# Varying an antibody Fv against a periplasmic heavy metal sensor

The surface this antibody Fv covered was a mostly helical patch, mixing charged and hydrophobic side chains, on a periplasmic heavy metal sensor from Chitinophagaceae. All structures and binding outcomes here were computed rather than measured.

Target sequence: MKKIFYILLFTFSLSSVSFAQEDDDPGGKLRDKMIEFIQDRLGLSKAEAQKFQPVFLDYLKDMRNTKQQFKGDKLILQQKIVDLRIRYRDQFKPIIGEKRSNAVFQHERDFVEKAIQERNDRLQNRQQEGRANKKTGLLQ

Starting Fv: VH: QVQLQESGPGLVKPSQTLSLTCSFSGFSRSSSSYRLGWIRQPSGKGLEWLAYITDTGREYYNPSLKSRLTISKDTSKNQVSLKITSVTAADTAVYFCARSGIFGWIYWGQGTLVTVSS VL: DIQMTQSTSSLSASVGDRVTITCRASQRQQSFVAWYQQKPGKAVKLLIYYSDLLQSGVPSRFSGSGSGTDYTLTISSLQQEDFATYFCQQDSSSTFTFGQGTKLEIK

Predicted starting complex, target first:
Amino acid sequence: MKKIFYILLFTFSLSSVSFAQEDDDPGGKLRDKMIEFIQDRLGLSKAEAQKFQPVFLDYLKDMRNTKQQFKGDKLILQQKIVDLRIRYRDQFKPIIGEKRSNAVFQHERDFVEKAIQERNDRLQNRQQEGRANKKTGLLQ
Amino acid sequence: QVQLQESGPGLVKPSQTLSLTCSFSGFSRSSSSYRLGWIRQPSGKGLEWLAYITDTGREYYNPSLKSRLTISKDTSKNQVSLKITSVTAADTAVYFCARSGIFGWIYWGQGTLVTVSS
Amino acid sequence: DIQMTQSTSSLSASVGDRVTITCRASQRQQSFVAWYQQKPGKAVKLLIYYSDLLQSGVPSRFSGSGSGTDYTLTISSLQQEDFATYFCQQDSSSTFTFGQGTKLEIK
């Protein structure tokens, strides 16, 4: 449940979770770190990264607009997301090649999952430290 | 738990190569993304990031210092190392190693002082 | 090539005061700004990440805010242990830059 909730925050998949998290940060706060993560996982050269970055930024803008436009219809939204990703995969190919273009969106998902896991781990540790501090009466 | 410990020469002469090693332990073996990096602080001054290396081995360098810096990782020894060539008095600082996830530099070593003096 | 500027190098305050430390980025940061505390002889401590998220183990009197180019760290009721140097940092690209630091001293 926690991972599904935060995954929907970053991807806006509509299976069962509210869009309240979309208004907090529809891809803006994590954008640059996501791009760096994807470039690192793909092993892009500096030249490839410079050409890839603006295309991926356009993809994120179009994804945000698509989610806003079709937020009232989950099935159509899912169809539009797939279509969008296929179009951008074709745009990545001349920059980074076919093999790496096929992996872009898996690395996007991997980043989202890792970001949610890291945030959840920090929140859980804060709660545990709060309980320990109450028992001892002191902050460590 | 998570521990980082810097090791360095203390004193280095100008024009020599400064070598630093960070030993780390207590990290989860999960597939979490992480960065291991070096930050320095001259006496009475601010923090300056130098370099980091990712869990996949990709290296990133401060552009103003890139020609003099080499970062490397030895996973079998749980170590990350930094070399700085052609040092001058401007390289006198406390050197910290640190670990970052996707968000911020969470874990820091205590720092090791390196003095560059003739 | 992002510069982070902390225009105030030193700030005097008393225990119990509300303190605000500011940081200005040379470019819009999409809220990827972190704040660190450093005391003499101590390890550097992450306080705030993502401009406004509190790191585990940091007291709730610390808070962050800001967007675009302007970011702040606020301590709502200053304690004796809070006298330290505070650094902002951009964390939105493959390179990192810190502000020059703001030293918080006892008035």
């Amino acid at each position: 449940m926690k991972k599904i909730f935060y995954i929907l925050l970053f991807t806006f998949s509509l299976s069962s979770v509210s869009f309240a998290q979309e208004d907090d940060d529809p891809g803006g706060k994590l954008r640059d770190k996501m791009i760096e993560f994807i470039q690192d996982r793909l092993g892009l050269s500096k030249a490839e990264a410079q050409k890839f970055q603006p295309v991926f930024l356009d993809y994120l803008k179009d994804m945000r607009n698509t989610k806003q436009q079709f937020k009232g219809d989950k099935l159509i939204l899912q169809q539009k997301i797939v279509d969008l990703r296929i179009r951008y995969r074709d745009q990545f190919k001349p920059i980074i090649g076919e093999k790496r273009s096929n992996a872009v969106f898996q690395h996007e998902r991997d980043f989202v999952e890792k970001a949610i896991q890291e945030r959840n781990d920090r929140l859980q540790n804060r709660q545990q430290e709060g309980r320990a501090n109450k028992k001892t009466g002191l902050l460590q | 738990q998570v521990q980082l410990q810097e090791s360095g020469p203390g004193l280095v002469k100008p024009s020599q190569t400064l070598s630093l090693t960070c030993s780390f332990s207590g990290f989860s073996r999960s597939s979490s993304s992480y960065r291991l990096g070096w930050i320095r602080q001259p006496s009475g001054k601010g923090l300056e990031w130098l370099a980091y290396i990712t869990d996949t081995g990709r290296e990133y360098y401060n552009p103003s210092l890139k020609s003099r810096l080499t970062i490397s990782k030895d996973t079998s020894k749980n170590q990350v190392s930094l070399k700085i060539t052609s040092v001058t008095a401007a390289d006198t600082a406390v050197y910290f190693c640190a670990r970052s996830g996707i968000f911020g530099w969470i874990y820091w070593g205590q720092g090791t002082l390196v003095t560059v003096s003739s | 090539d992002i510069q982070m500027t902390q225009s105030t190098s030193s700030l005097s305050a008393s225990v119990g005061d509300r303190v605000t430390i500011t940081c200005r980025a040379s470019q819009r940061q999409q809220s990827f700004v972190a704040w660190y505390q450093q005391k003499p002889g101590k390890a550097v401590k992450l306080l705030i990440y993502y401009s406004d998220l509190l790191q585990s183990g940091v007291p709730s009197r610390f808070s962050g805010s800001g967007s675009g180019t302007d970011y702040t760290l606020t301590i709502s009721s200053l304690q004796q242990e809070d006298f330290a140097t505070y650094f902002c940092q951009q964390d939105s690209s493959s390179t990192f830059t810190f502000g020059q630091g703001t030293k918080l001293e006892i008035k």

The prefixes H: and L: mark the antibody's heavy and light chains, and unprefixed residue numbers belong to the target. Numbering is sequential along each chain. Each variant was built on and compared with the working design, the best up to that point.

## 1. H:Phe103 to Met and L:Leu53 to Phe

These residues lay in CDR-H3 and CDR-L2. Their contacts were unknown because the starting Fv could not be placed reliably on the target. With both replacements, binding was expected to decrease. Placement remained uncertain, leaving no structural explanation.

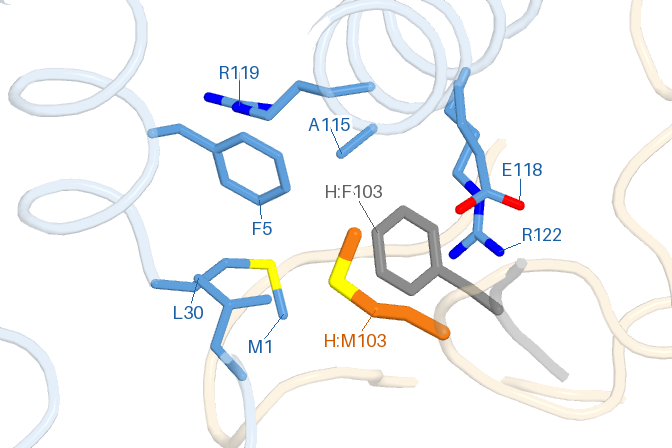
H:Phe103 to Met with Leu30, Glu118 and Arg122, showing the old side chain in gray, the new in orange and target residues in blue. In every panel, a dashed line is a polar contact in that particular model; only those that persist from model to model count as bonds in the text.

## 2. H:Phe103 to Tyr

This replacement added a hydroxyl to the same ring, whose partners were still unknown. The prediction was a setback. Again no trustworthy pose emerged, and the starting Fv remained the working design.

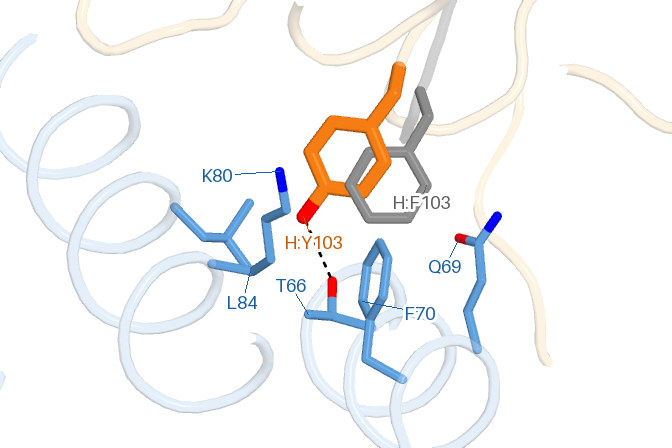
H:Phe103 to Tyr with Gln69, Phe70 and Lys80, the old binder overlaid on the new pose.

## 3. L:Gln30 to Asp

This CDR-L1 glutamine likewise had no assignable contacts. In the model, the variant seemed to bind far more strongly, and it became the working design. The aspartate packed against Lys29 and hydrogen-bonded to its backbone. An acid beside this lysine plausibly helped settle the loop.

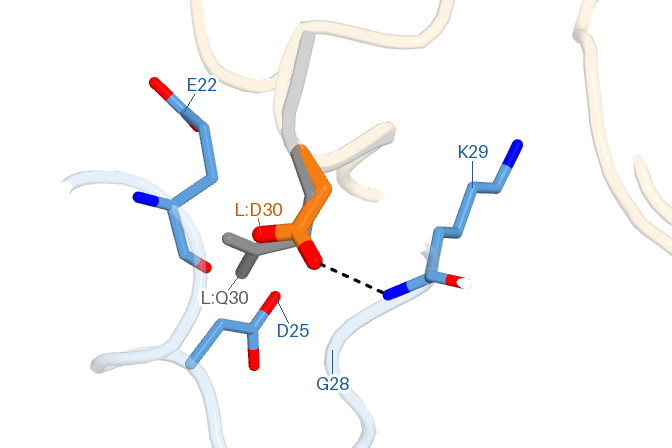
L:Gln30 to Asp with Asp25, Gly28 and Lys29, the old binder overlaid on the new pose.

## 4. L:Phe32 to Leu

This CDR-L1 ring rested against Lys29, Leu30 and Lys33. Predicted engagement with leucine was comparable, and the replacement was not kept. Leucine reached the same residues, suggesting that a smaller hydrophobic group sufficed, although nearby hydrogen bonds rearranged.

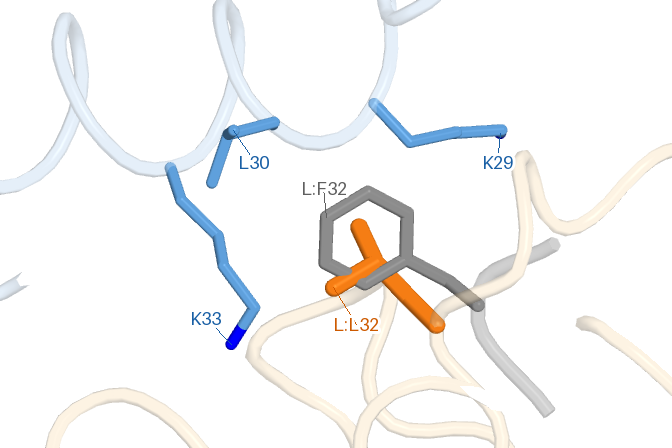
L:Phe32 to Leu with Lys29, Leu30 and Lys33.

## 5. L:Phe32 to Leu, L:Tyr50 to Asn and L:Ser94 to Leu

L:Phe32 touched Lys29, Leu30 and Lys33, L:Tyr50 in CDR-L2 lay against Glu22, and L:Ser94 in CDR-L3 had no consistent partner. The complex was predicted to form more readily, and all three replacements were carried forward.

The pose shifted. L:Leu32 retained Lys29 and Leu30, L:Asn50 grazed Arg119, and L:Leu94 packed against Asp32 and Glu36, while hydrogen bonds to Lys29 were lost. The added packing may have helped, but no single replacement could be credited.

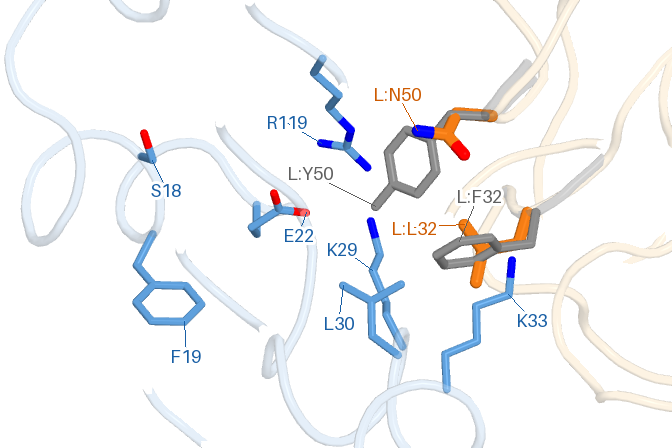
L:Phe32 to Leu and L:Tyr50 to Asn with Glu22, Lys29, Leu30, Lys33 and Arg119.

## 6. H:Ile106 to Glu and L:Tyr49 to Glu

The CDR-H3 isoleucine and the framework tyrosine both leaned on Arg122. Modelled binding moved downward, so the pair was dropped. Both glutamates formed salt bridges with Arg122, but crowding two acids together and stripping away their water may have cost more than the bridges returned.

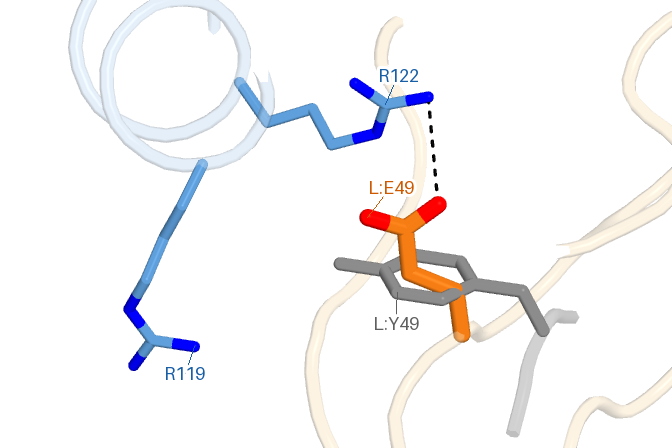
L:Tyr49 to Glu with Arg119 and Arg122.

## 7. H:Tyr52 to Phe, H:Thr54 to Ile and H:Arg58 to Asn

In CDR-H2, H:Tyr52 hydrogen-bonded to Glu36 and H:Thr54 to Asp40. H:Arg58 made a salt bridge with Asp40 and a hydrogen bond to the Leu44 backbone. Once all three were replaced, binding was expected to fall sharply, and none was kept.

H:Phe52 had no stable contact, H:Ile54 packed against Asp40, and H:Asn58 scarcely reached it. Removing hydrogen-bond donors and a positive charge from beside this acidic patch was the likely collective cost.

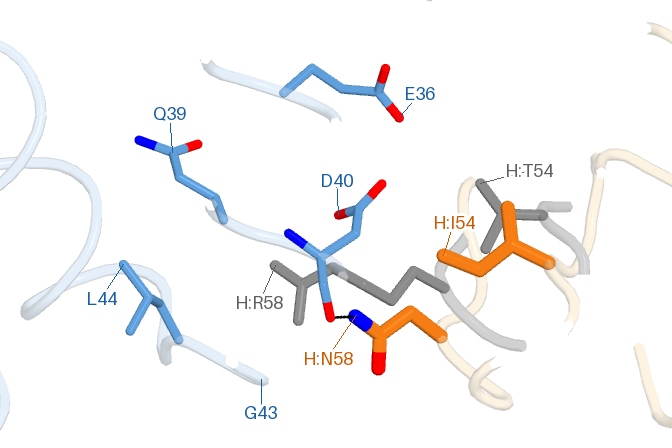
H:Arg58 to Asn and H:Thr54 to Ile with Glu36, Asp40 and Leu44.

## 8. L:Arg28 to Asn

This CDR-L1 arginine had no lasting contact with the target. The computed result was a setback, and arginine stayed. Asparagine only brushed Lys29, and the contacts did not explain the loss.

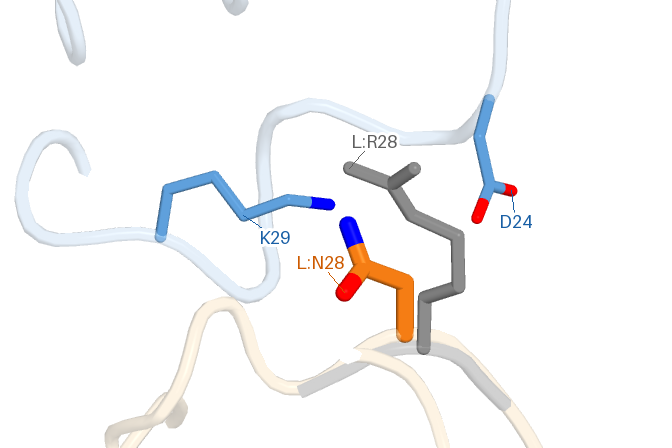
L:Arg28 to Asn with Asp24 and Lys29, the old binder overlaid on the new pose.

## 9. L:Asp91 to Ser

This CDR-L3 aspartate held Lys33 through a salt bridge and a backbone hydrogen bond. In the model, the variant appeared to bind far less strongly, and it was set aside. Serine hardly met Lys33 and the pose shifted, suggesting that the charge pair had anchored the Fv.

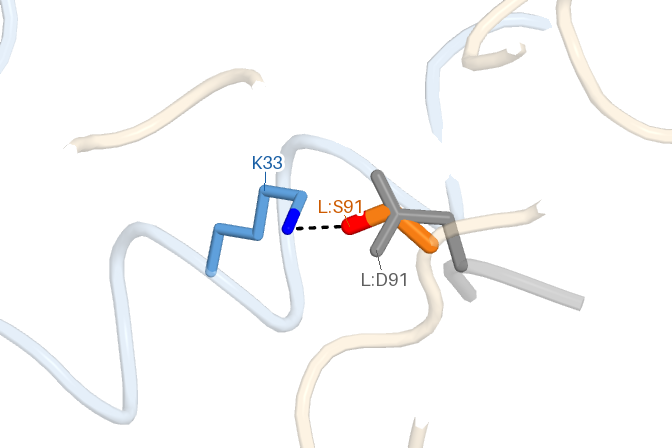
L:Asp91 to Ser with Lys33.

## 10. H:Tyr60 to His and L:Asp30 to Glu

H:Tyr60 in CDR-H2 grazed Glu36, while L:Asp30 rested on Lys29. Predicted engagement improved, and both replacements entered the working design.

Each new residue kept its predecessor's contact. L:Glu30 also approached the like-charged Asp25, and L:Leu53 gained packing against Arg119. These mixed changes did not clearly explain the gain or assign it to either replacement.

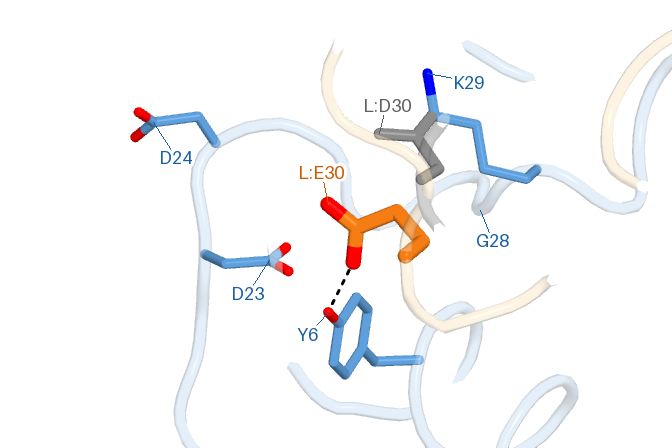
L:Asp30 to Glu with Asp23, Asp24, Gly28 and Lys29.

## 11. H:Phe103 to Leu, L:Leu53 to Val and L:Leu54 to Ile

H:Phe103 nestled against Leu30, Ala115 and Glu118, its backbone hydrogen-bonding to Glu118 and Arg122. In CDR-L2, L:Leu53 touched Arg119 and L:Leu54 touched Arg126. The complex was predicted to form less readily, so the working design stood.

H:Leu103 kept the backbone bonds and Leu30, but traded its Ala115 and Glu118 packing for Lys33. L:Val53 left Arg119, and L:Ile54 met Arg126 through a backbone hydrogen bond. Poorer packing along this helix was a plausible shared cause.

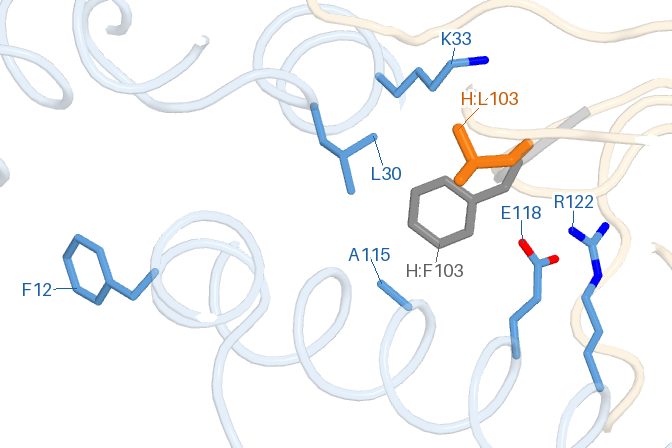
H:Phe103 to Leu with Leu30, Lys33, Ala115 and Glu118.

## 12. H:Phe103 to Leu and L:Gln29 to Val

The ring touching Leu30, Ala115 and Glu118 was replaced again, now alongside a CDR-L1 glutamine with no regular partner. Modelled binding moved steeply downward, and the variant was discarded.

H:Leu103 packed against Glu118 and Arg119 but lost Leu30 and Ala115, while L:Val29 found no partner. Leucine perhaps could not span the ring's site, although an indirect effect of the valine could not be excluded.

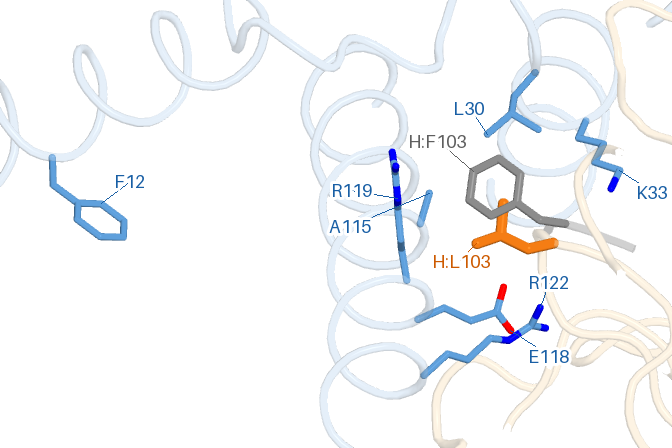
H:Phe103 to Leu with Leu30, Ala115, Glu118 and Arg119.

## 13. L:Gln55 to Glu

This CDR-L2 glutamine hydrogen-bonded to Arg126 through its backbone. With glutamate, binding was expected to increase, and the replacement was adopted. The backbone bond survived and a salt bridge to Arg122 appeared. The gain probably came from adding a complementary charge with almost no change in shape.

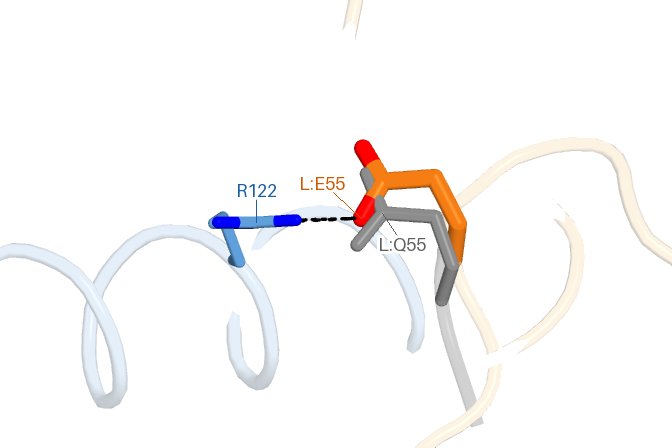
L:Gln55 to Glu with Arg122.

## 14. H:Ile106 to Leu

This CDR-H3 isoleucine lay against Arg122. The prediction was a neutral change, and isoleucine stayed. Leucine only skimmed the arginine, suggesting that close packing here contributed little.

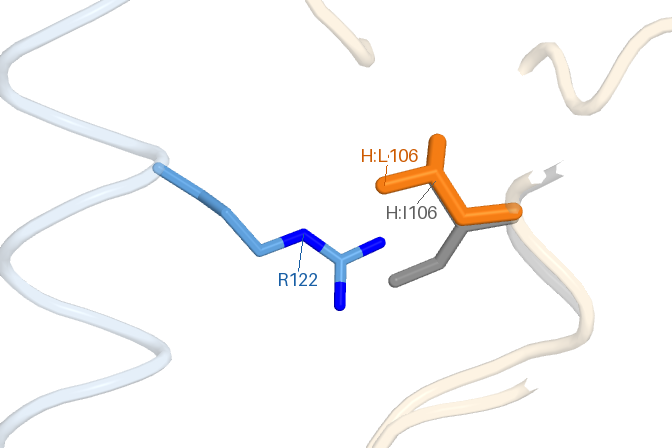
H:Ile106 to Leu with Arg122.

## 15. H:Thr54 to Leu

This CDR-H2 threonine hydrogen-bonded to Asp40. The modelled variant seemed to bind about as strongly as the working design and was not adopted. Leucine packed against Glu36 and Asp40, perhaps offsetting the loss of both that hydrogen bond and the salt bridge between H:Asp55 and Arg41. This tolerance hinted that variant 7 had suffered mainly from its other replacements.

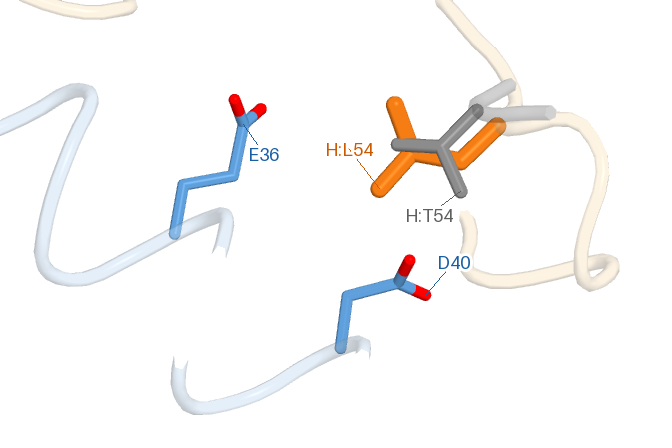
H:Thr54 to Leu with Glu36 and Asp40.

## The resulting design

Variant 13 was the best overall, with predicted binding far better than that of the start. It carried H:Tyr60 to His, L:Gln30 to Glu (by way of Asp), L:Phe32 to Leu, L:Tyr50 to Asn, L:Gln55 to Glu and L:Ser94 to Leu, and its interface was modelled with confidence.

Final Fv: VH: QVQLQESGPGLVKPSQTLSLTCSFSGFSRSSSSYRLGWIRQPSGKGLEWLAYITDTGREHYNPSLKSRLTISKDTSKNQVSLKITSVTAADTAVYFCARSGIFGWIYWGQGTLVTVSS VL: DIQMTQSTSSLSASVGDRVTITCRASQRQESLVAWYQQKPGKAVKLLIYNSDLLESGVPSRFSGSGSGTDYTLTISSLQQEDFATYFCQQDSSLTFTFGQGTKLEIK

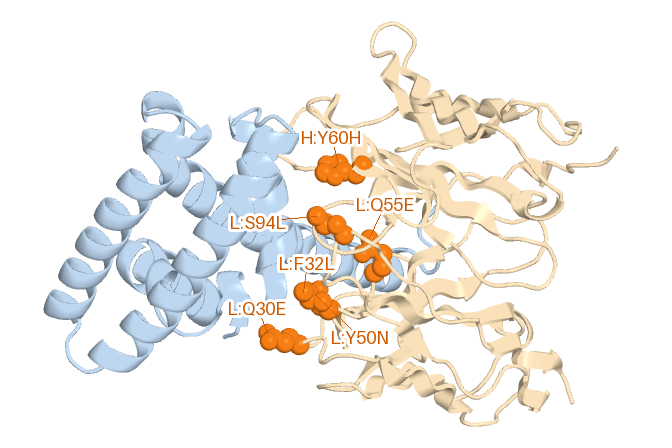
The final complex, with the target pale blue, the binder pale orange and side chains that differ from the start as orange spheres.

## What this target wants from a binder

The predictions favored well-placed light-chain acids facing the target's basic residues: L:Asp30 or L:Glu30 beside Lys29, L:Asp91 paired with Lys33, and L:Glu55 paired with Arg122. Opposite the acidic Glu36 and Asp40, they favored hydrogen-bond donors and positive charge, supplied by H:Tyr52, H:Arg58 and the untested H:Arg35.

Hydrophobic packing completed the interface. H:Phe103 spanned Leu30 and Ala115, beside the untested H:Ile102 on Phe111, and every variant lacking that phenylalanine fared worse, though only tyrosine was tried alone. Leucine was tolerated in place of L:Phe32, H:Thr54 and H:Ile106.

The predictions argued against removing the acid at L:Asp91, stripping the CDR-H2 donors together, or exchanging both H:Ile106 and L:Tyr49 for acids around Arg122. They also preferred L:Arg28 to asparagine, so even a residue without steady contacts was not necessarily free to change.